# Antibody Fv design against a bacterial cupin domain

This site on a bacterial cupin domain-containing protein mixes exposed charges with small, mostly nonpolar residues across several strands and loops. A binder has to cover the nonpolar surface without burying a charge that lacks a partner. Every structure here is computed, and every binding outcome is inferred from those models rather than measured.

Target sequence: MKIVRWDAAAHRFSPEKMQKVGLFSSERFFLDLYCLEPGQSQKPHAHDGSDKVYLVVEGRGRFRVAGEEQSLGAGEGVMAGAGDVHGIANDSEERLVVLTLMAPPPQ

Starting Fv: VH: QVQLVQSGAEVKKPGSSVKVSCKASGYGSTIYDLHWVRQAPGQGLEWMGEIKSKLFGIDYNQRFKGRVTITADESTSTAYMELSSLRSEDTAVYYCARLRTTDDGFFAIWGQGTLVTVSS VL: DIVMTQTPLSLSVTPGQPASISCRSSQSVLSSSGKNYLHWYLQKPGQSPQLLIYEASNRDSGVPDRFSGSGSGTDFTLKISRVEAEDVGVYYCMQNRGGSVTFGQGTKLEIK

Structure prediction before any mutation:
């Protein structure tokens, strides 16, 4: 069996852009950690055939799903269904870490 | 109470540019989630673009391809829409609007509109 | 872009009679949360647009109960149970699910 850690030791950051740390993947899904320094973002986009789930692990971020935006903190999450435009941004002063699942993977 | 107040009417020559301002004031005022929508005389509403949250950037209607520039000045709570290479068919009322879906409703505030007339 | 198509484009109604306006989207505006990102506006002569119905079926504050919205996914209807003189104007559907906002062409409502 594959065991992963998703605590602070697994987090990776870059001053240049947000980082994605792969935890699990298969033909049916991927599960990553998204790690964002303050001011980093993934611009709004959509996946026609895939659902994406964001679960905030650490910090607070701004999430856009379809025509809505919300600020979410640790213990909160949101899903963007197939065809929903979605984005994530760290508009706070602290690091943001988000478990991100996508099913199926983009293609 | 949120209000959007736009700059006054303008008359422009073909080939020139126009820059319309939209000042946000009142409770919860921001220049984000702001849309620009125009309406030619006797015609429907045409979406021109949106400035989203600070880090999500700006979307443009592809029909305007490089003629529209949306900018914002946070210090004055004022957004701007500039339309370049004006043609007579750009004669319209230009609206700014804050249009936002929330978890318990939909927020919609429109500016009063700015008439831009393009004529020789 | 999601194309919004309204029918009819023009409607002439005797006061007190019902009116119905259809809006069809080229792609679903229903999200996985069960929310329809479809809204109805009225633009009265000489005014900015005003919100009537949000999320397909919810009346905005102060909108008379003779206005109702229905539908889901790609097909939506605005109904006025009894048209009054103050209802004159152009009605628009709008979607905000996609990467851009799009409006229907508008339906002009007039009194006979």
């Amino acid at each position: 069996m594959k065991i992963v850690r998703w605590d602070a030791a697994a987090h990776r950051f870059s001053p240049e852009k947000m980082q994605k740390v792969g935890l699990f993947s298969s033909e049916r899904f991927f599960l990553d950690l998204y790690c964002l320094e303050p001011g980093q973002s993934q611009k709004p986009h959509a996946h026609d055939g895939s659902d994406k789930v964001y679960l905030v692990v650490e910090g607070r971020g701004r999430f856009r799903v379809a025509g809505e935006e919300q600020s979410l903190g640790a213990g909160e999450g949101v899903m963007a269904g197939a065809g929903d435009v979605h984005g994530i941004a760290n508009d706070s002063e602290e690091r943001l870490v988000v478990l991100t699942l996508m099913a199926p993977p983009p293609q | 109470q949120v209000q959007l107040v736009q700059s006054g009417a303008e008359v422009k020559k073909p080939g020139s540019s126009v820059k319309v301002s939209c000042k946000a004031s009142g409770y919860g005022s921001t220049i984000y989630d702001l849309h620009w929508v125009r309406q030619a005389p006797g015609q429907g509403l045409e979406w021109m673009g949106e400035i989203k949250s600070k880090l999500f950037g700006i979307d443009y209607n592809q029909r305007f391809k490089g003629r529209v520039t949306i900018t914002a000045d946070e210090s004055t709570s004022t957004a701007y829409m500039e339309l370049s290479s004006l043609r007579s068919e750009d004669t319209a009322v230009y609206y700014c609007a804050r249009l936002r879906t929330t978890d318990d409703g939909f927020f919609a505030i429109w500016g009063q509109g700015t008439l831009v007339t393009v004529s020789s | 872009d999601i194309v919004m198509t309204q029918t009819p484009l023009s409607l002439s109604v005797t006061p007190g009679q019902p009116a119905s306006i259809s809006c069809r989207s080229s792609q679903s505006v229903l999200s996985s949360s069960g929310k329809n990102y479809l809204h109805w506006y009225l633009q009265k002569p000489g005014q900015s647009p005003q919100l009537l119905i949000y999320e397909a079926s919810n009346r905005d504050s102060g909108v008379p109960d003779r206005f109702s919205g229905s539908g889901s996914g790609t097909d939506f209807t605005l109904k006025i149970s009894r048209v009054e003189a103050e209802d004159v104007g152009v009605y628009y559907c709008m979607q905000n699910r996609g990467g851009s906002v799009t409006f229907g062409q508008g339906t002009k409502l007039e009194i006979k």

Binder residues carry the prefix H: (heavy chain) or L: (light chain), and target residues carry none. Numbering is sequential along each chain.

In the starting model, H:Asp33 and H:Glu50 form salt bridges with target Arg64, while H:Lys52, H:Leu55 and H:Phe56 lie against the nearby strands and loops. L:Lys35 pairs with Glu68, and L:Arg97 with Asp84. Each trial is compared with the parent, the best design up to that point.

## Trial 1: threonine in place of L:Tyr37

When threonine is introduced in place of L:Tyr37, predicted binding is greatly weakened. This CDR-L1 tyrosine covers target Ala66, Gly67 and Glu68 and hydrogen-bonds to Glu68. The variant has no reliable modelled pose, but a short, branched threonine probably cannot reach across that turn. The parent stays.

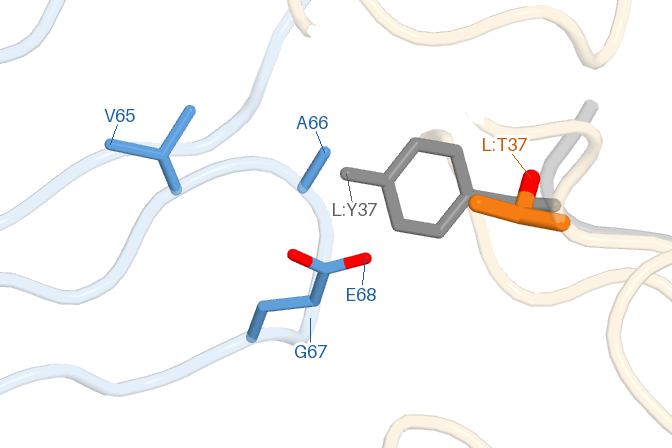
Threonine (orange) in place of L:Tyr37 (gray), with target Val65, Ala66, Gly67 and Glu68 in blue. Each close-up shows one of several predicted models, with close polar atoms joined by dashes; only those that persist from model to model count as bonds in the text.

## Trial 2: swaps to H:Gly101, L:Asp32, L:His98 and L:Leu99

The predicted consequence of glycine in place of H:Thr101, aspartate in place of L:Ser32, histidine in place of L:Gly98 and leucine in place of L:Gly99 is much weaker binding. In the parent, H:Thr101 rests against Glu68, L:Ser32 hydrogen-bonds to the Gly81 backbone, and both glycines graze Val85. The variant cannot be placed with confidence. Its aspartate might be repelled by Asp84, but no single swap can be blamed, and none is kept.

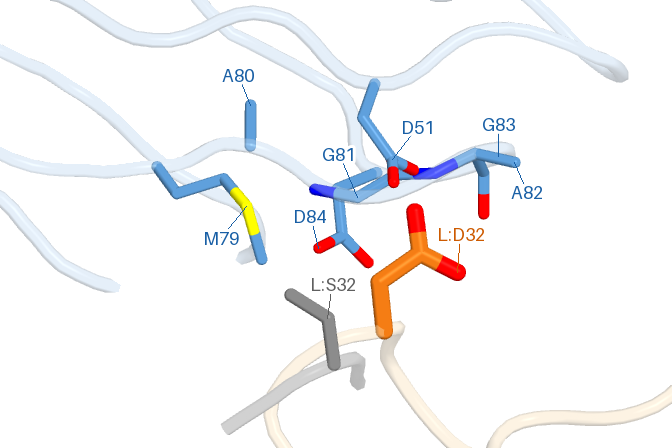
Aspartate in place of L:Ser32, laid onto the parent's pose near target Asp51, Gly81 and Asp84.

## Trial 3: swaps to H:Lys100 and H:Pro103

With lysine in place of H:Arg100 and proline in place of H:Asp103, the binder is predicted to bind tighter. Neither residue at H:100 holds a lasting target contact. H:Asp103 skims Glu68 and Gln70, and the proline skims only Gln70. These contacts explain little, though removing an acid near Glu68 or stiffening CDR-H3 could help. Both swaps carry forward.

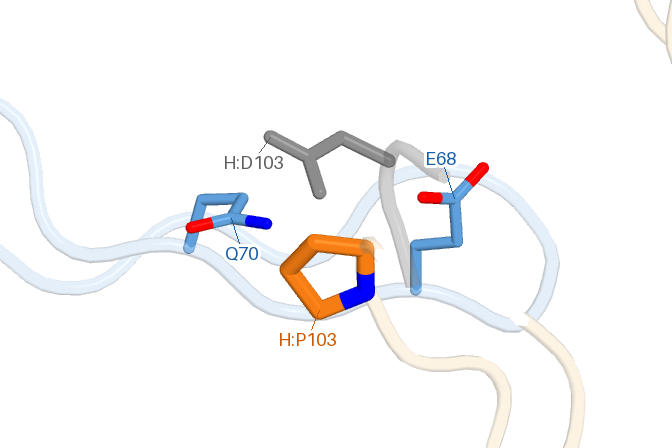
Proline in place of H:Asp103, beside target Glu68 and Gln70.

## Trial 4: swaps to L:Tyr32 and L:Tyr35

Against the parent, tyrosine in place of both L:Ser32 and L:Lys35 loses heavily on predicted binding. In this parent the serine hydrogen-bonds to Gly81 and Asp84, and the lysine forms a salt bridge with Glu68. No dependable pose emerges for the variant. Crowding at the serine's position and loss of the lysine's charge are both plausible causes. The swaps are dropped.

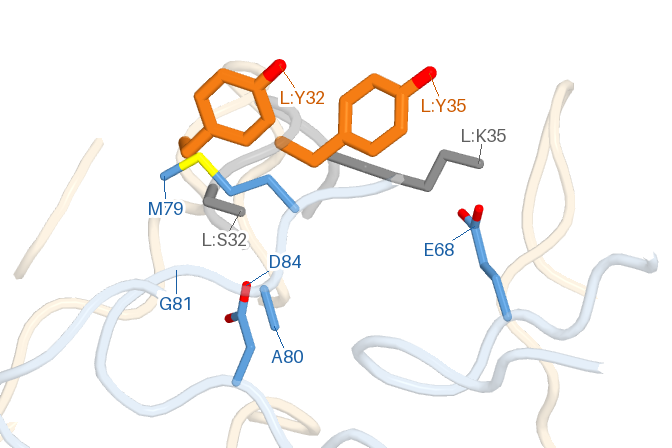
Tyrosines in place of L:Ser32 and L:Lys35, near target Glu68, Gly81 and Asp84.

## Trial 5: valine in place of H:Phe56

Should the binder carry valine in place of H:Phe56, its affinity is expected to fall sharply. This CDR-H2 ring spans Pro44, Gly87, Ile88 and Ala89 and also meets Arg62, Arg64 and Glu69. Valine is probably too short to fill that space, and the variant's placement is uncertain. The parent stays.

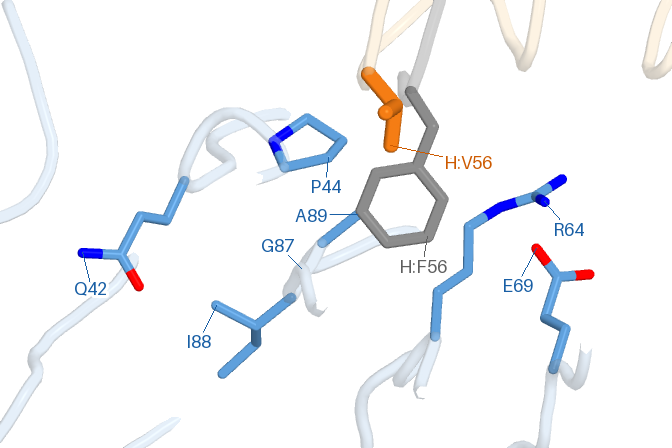
Valine in place of H:Phe56, among target Pro44, Arg64, Gly87, Ile88 and Ala89.

## Trial 6: swaps to H:Met56 and L:Val31

When methionine is introduced in place of H:Phe56 and valine in place of L:Ser31, predicted binding improves. Methionine is long enough to keep the ring's contacts except those with Arg62 and Glu69. The valine settles against Ala66, which serine only brushed.

Elsewhere, L:Tyr37 gains a hydrogen bond to the Ala66 backbone, L:Arg97 gains contact with Gly83, and H:Asp33 no longer sits near the like charge of Glu69. L:Ser32 loses its bond to Gly81, and L:Lys35 its packing against Glu68. Better coverage of Ala66 may contribute, but the swaps' effects cannot be separated. Both carry forward.

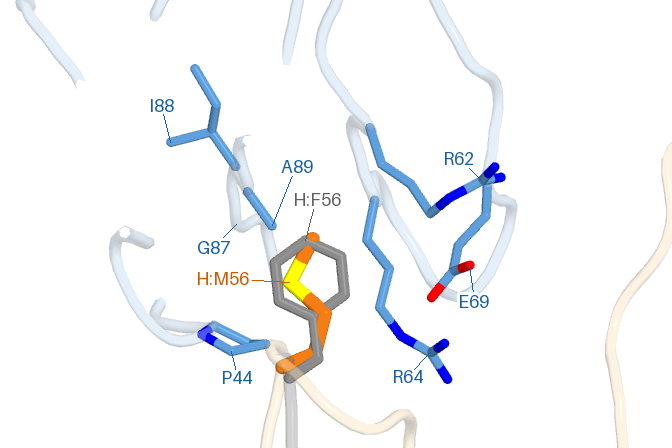
Methionine in place of H:Phe56, among target Pro44, Arg62, Arg64, Glu69 and Ile88.

## Trial 7: isoleucine in place of H:Leu55

The computed consequence of isoleucine in place of H:Leu55 is much weaker binding. Leucine fits against Gly39, Ala89 and Asp91, with a backbone hydrogen bond to Ser41. Isoleucine loses both Gly39 and that bond, and a bond gained between L:Arg97 and the Ala82 backbone does not compensate. The residues are isomers, so branching closer to the backbone probably spoils the fit. Leucine stays.

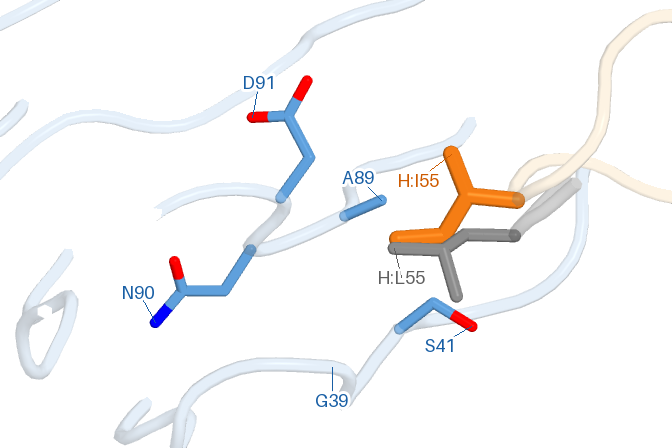
Isoleucine in place of H:Leu55, near target Gly39, Ser41, Ala89 and Asp91.

## Trial 8: swaps to H:Gly52 and H:Glu103

With glycine in place of H:Lys52 and glutamate in place of H:Pro103, the binder is predicted to bind far more loosely. The lysine lies along Pro44 and Arg64, while the proline only just reaches Glu68. The variant yields no trustworthy pose. Glycine may leave a gap, and glutamate may be repelled by Glu68. Neither is kept.

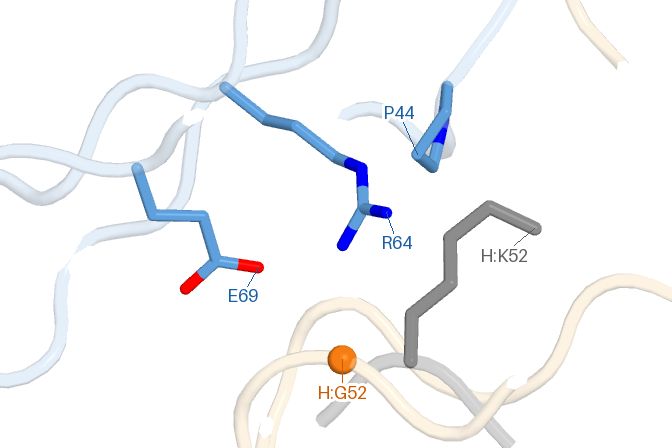
Glycine in place of H:Lys52, near target Pro44, Arg64 and Glu69.

## Trial 9: leucine in place of L:Gly99

Against the parent, leucine in place of L:Gly99 wins on predicted binding. Glycine hardly reaches Val85, whereas leucine extends from CDR-L3 onto both Val85 and Pro44, presumably burying more nonpolar surface. The same swap was part of trial 2, which suggests that the loss there came from its companions or the different parent. The leucine carries forward.

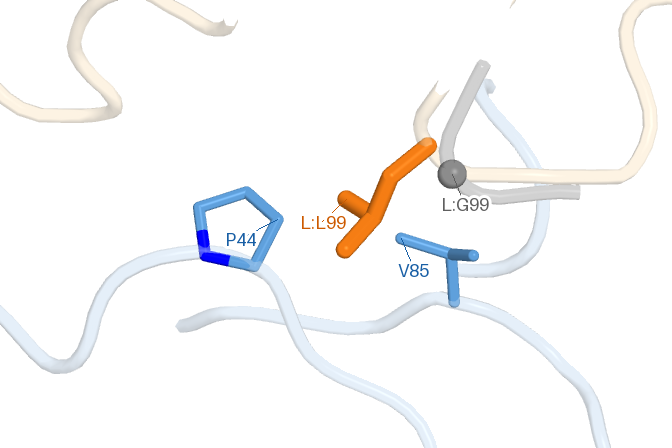
Leucine in place of L:Gly99, beside target Pro44 and Val85.

## Trial 10: swaps to H:Asp28, H:Leu52, H:Phe56 and L:Ala99

Should the binder carry aspartate in place of H:Gly28, leucine in place of H:Lys52, phenylalanine in place of H:Met56 and alanine in place of L:Leu99, its affinity is expected to fall. Position H:28 has no stable target contact either way, and phenylalanine regains Arg62 and Glu69. However, H:Leu52 keeps only Arg64, L:Ala99 merely grazes Val85, and H:Glu50 loses its salt bridge to Arg64. That loss and thinner coverage of Pro44 may explain the result. The parent stays.

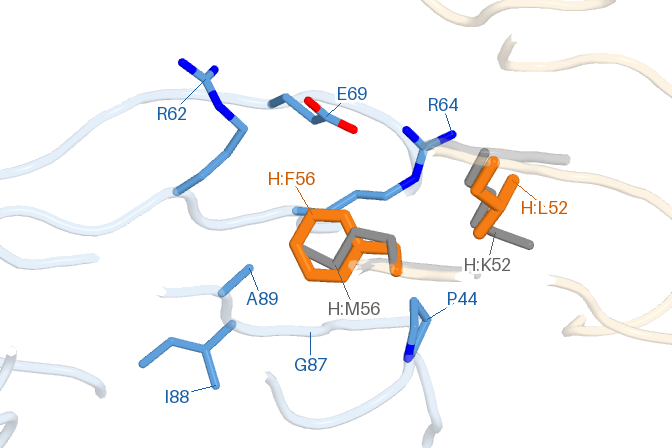
Phenylalanine in place of H:Met56 and leucine in place of H:Lys52, near target Pro44, Arg62, Arg64 and Glu69.

## Trial 11: swaps to H:Phe56, H:Ser103, H:Gly104 and H:Lys107

With phenylalanine in place of H:Met56, serine in place of H:Pro103, glycine in place of H:Asp104 and lysine in place of H:Phe107, this binder is expected to bind more tightly. The ring again reaches Arg62 and Glu69. H:Ser103 makes a backbone hydrogen bond to Glu68, which proline only skimmed, and H:Thr101 comes to rest against Gly67.

Positions H:104 and H:107 make no persistent target contact before or after. A more flexible, less acidic CDR-H3 may suit the surface around Glu68, but no swap earns the credit alone. All four carry forward.

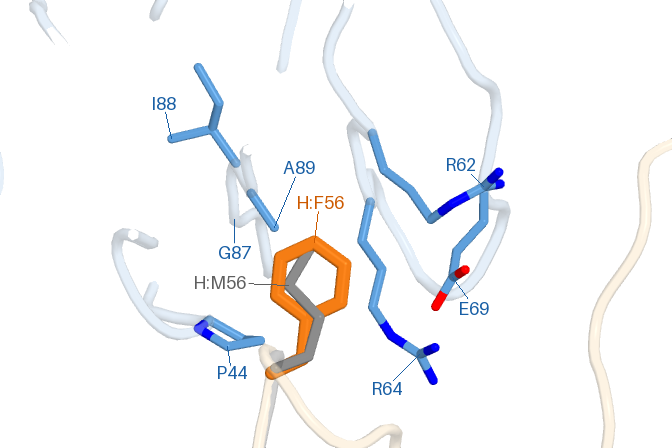
Phenylalanine in place of H:Met56, among target Pro44, Arg62, Arg64, Glu69 and Ile88.

## Trial 12: swaps to H:Asp52 and L:Ile97

When aspartate is introduced in place of H:Lys52 and isoleucine in place of L:Arg97, modelled binding is greatly weakened. Aspartate trades lysine's packing against Pro44 and Arg64 for a salt bridge to Arg64, close to the like charge of Glu69. H:Asp33 and H:Glu50 both lose their own bridges to Arg64, and H:Phe56 loses Arg62. Isoleucine gives up Gly83 for a faint contact with Val85. The extra acid may disrupt a charge network that was already satisfied, though either swap could be costly. Both are dropped.

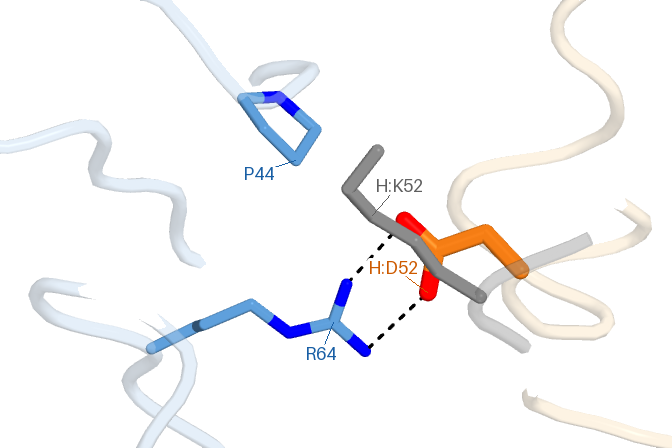
Aspartate in place of H:Lys52, beside target Pro44 and Arg64.

## Trial 13: serine in place of H:Thr102

The predicted consequence of serine in place of H:Thr102 is much weaker binding. A glancing contact with Glu68 disappears, and neighbouring H:Thr101 leaves Gly67. These small changes hardly explain so large a loss, although threonine's methyl group may help shape CDR-H3. Threonine stays.

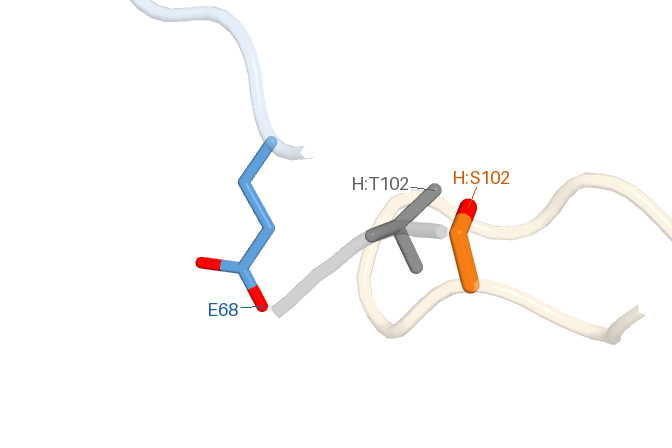
Serine in place of H:Thr102, near target Glu68.

## Trial 14: valine in place of L:Ser32

With valine in place of L:Ser32, the binder is predicted to bind more loosely. Valine keeps the backbone hydrogen bond to Asp84 and adds contact with Met79 and Gly81, but it lacks serine's side-chain bond to Asp84. Farther away, H:Glu50 loses its bridge to Arg64, and H:Leu55 loses Gly39 and Ser41. These losses apparently outweigh the gains, which include a hydrogen bond from H:Ser53 to Glu69. Serine stays.

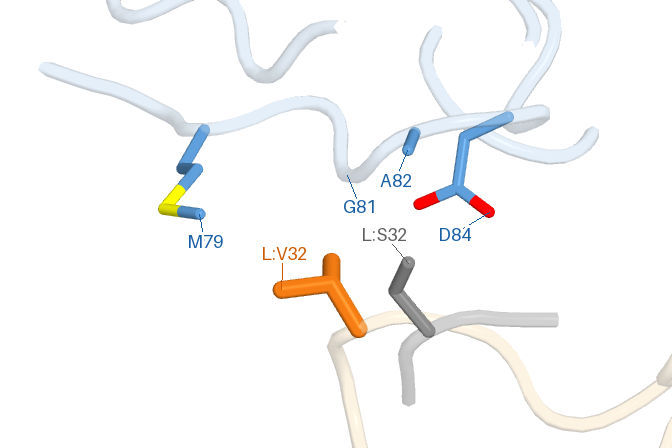
Valine in place of L:Ser32, near target Met79, Gly81, Ala82 and Asp84.

## Trial 15: leucine in place of L:Tyr37

Against the parent, leucine in place of L:Tyr37 roughly ties on predicted binding. Here tyrosine leans on Ala66 and hydrogen-bonds to its backbone, while leucine makes only marginal contact, so that bond appears dispensable. Leucine may supply bulk that threonine lacked in trial 1, or the position may matter less now that it no longer engages Glu68. The parent stays.

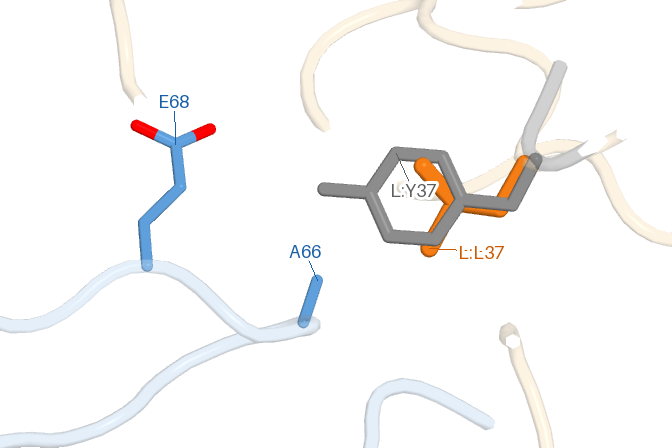
Leucine in place of L:Tyr37, near target Ala66 and Glu68.

## Trial 16: swaps to H:Gln55, H:Gln101, H:Asn102 and H:His103

Should the binder carry glutamine in place of both H:Leu55 and H:Thr101, asparagine in place of H:Thr102 and histidine in place of H:Ser103, its affinity is expected to fall steeply. H:Gln55 keeps Asp91 and meets Arg62 but loses Gly39, Ser41 and Ala89. H:Gln101 and H:Asn102 lose touch with Gly67 and Glu68, respectively, and histidine bonds to the Gly67 backbone instead of Glu68. H:Ser53 gains a bond to Glu69 and H:Phe56 reaches Phe63, yet the heavy-chain loops seem to fit less well overall. The cause cannot be assigned to one swap, and none is kept.

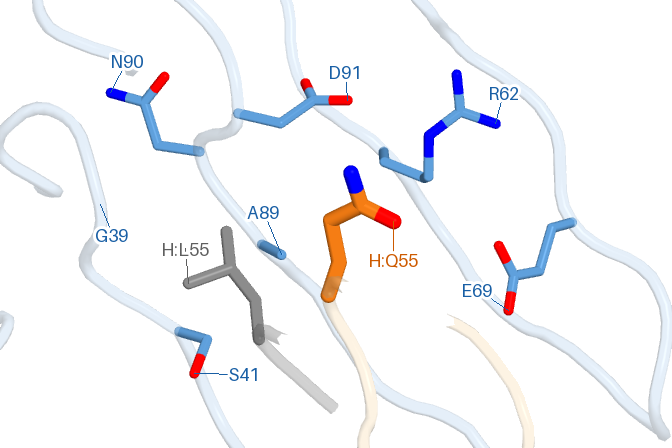
Glutamine in place of H:Leu55, near target Gly39, Ser41, Arg62, Ala89 and Asp91.

## The best design

The design from trial 11 ranks highest, with a confidently modelled interface and far better predicted binding than the start. It differs from the start by H:Lys100, H:Ser103, H:Gly104, H:Lys107, L:Val31 and L:Leu99.

Final Fv: VH: QVQLVQSGAEVKKPGSSVKVSCKASGYGSTIYDLHWVRQAPGQGLEWMGEIKSKLFGIDYNQRFKGRVTITADESTSTAYMELSSLRSEDTAVYYCARLKTTSGGFKAIWGQGTLVTVSS VL: DIVMTQTPLSLSVTPGQPASISCRSSQSVLVSSGKNYLHWYLQKPGQSPQLLIYEASNRDSGVPDRFSGSGSGTDFTLKISRVEAEDVGVYYCMQNRGLSVTFGQGTKLEIK

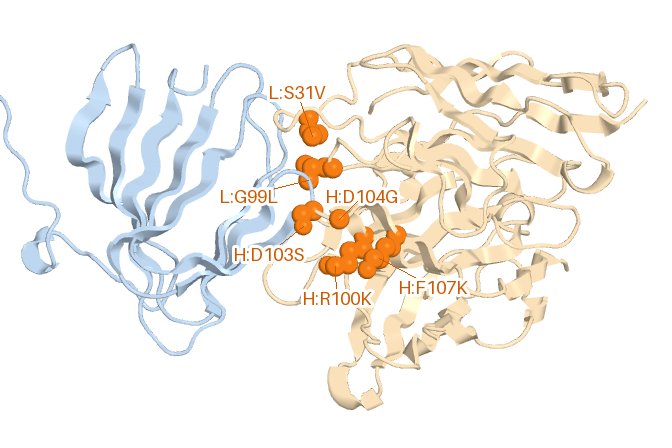
The final complex, with the target pale blue, the binder pale orange and the side chains that differ from the start as orange spheres.

## What this target wants from a binder

The predictions favor a closely fitted nonpolar core. Position H:56 needs a large side chain, phenylalanine or methionine, over Pro44 and the Gly87 to Ala89 strand. Leucine suits H:55 beside Gly39 and Ala89, and L:99 over Pro44 and Val85. Valine at H:56 and isoleucine at H:55 are best avoided.

Around that core, the favored models pair H:Asp33 and H:Glu50 with Arg64, L:Lys35 and the H:Ser103 backbone with Glu68, and the small hydroxyl side chain of L:Ser32 with Asp84. L:Val31 and L:Tyr37 cover Ala66. Leucine appears tolerable at L:37, whereas threonine fares badly in the starting design. Threonine is preferred to serine at H:102 despite its slight contact.

The predictions also lean toward keeping H:Lys52 along Pro44 and Arg64, and against adding acids near Glu68, Glu69 or Asp84, although this evidence comes only from combined swaps.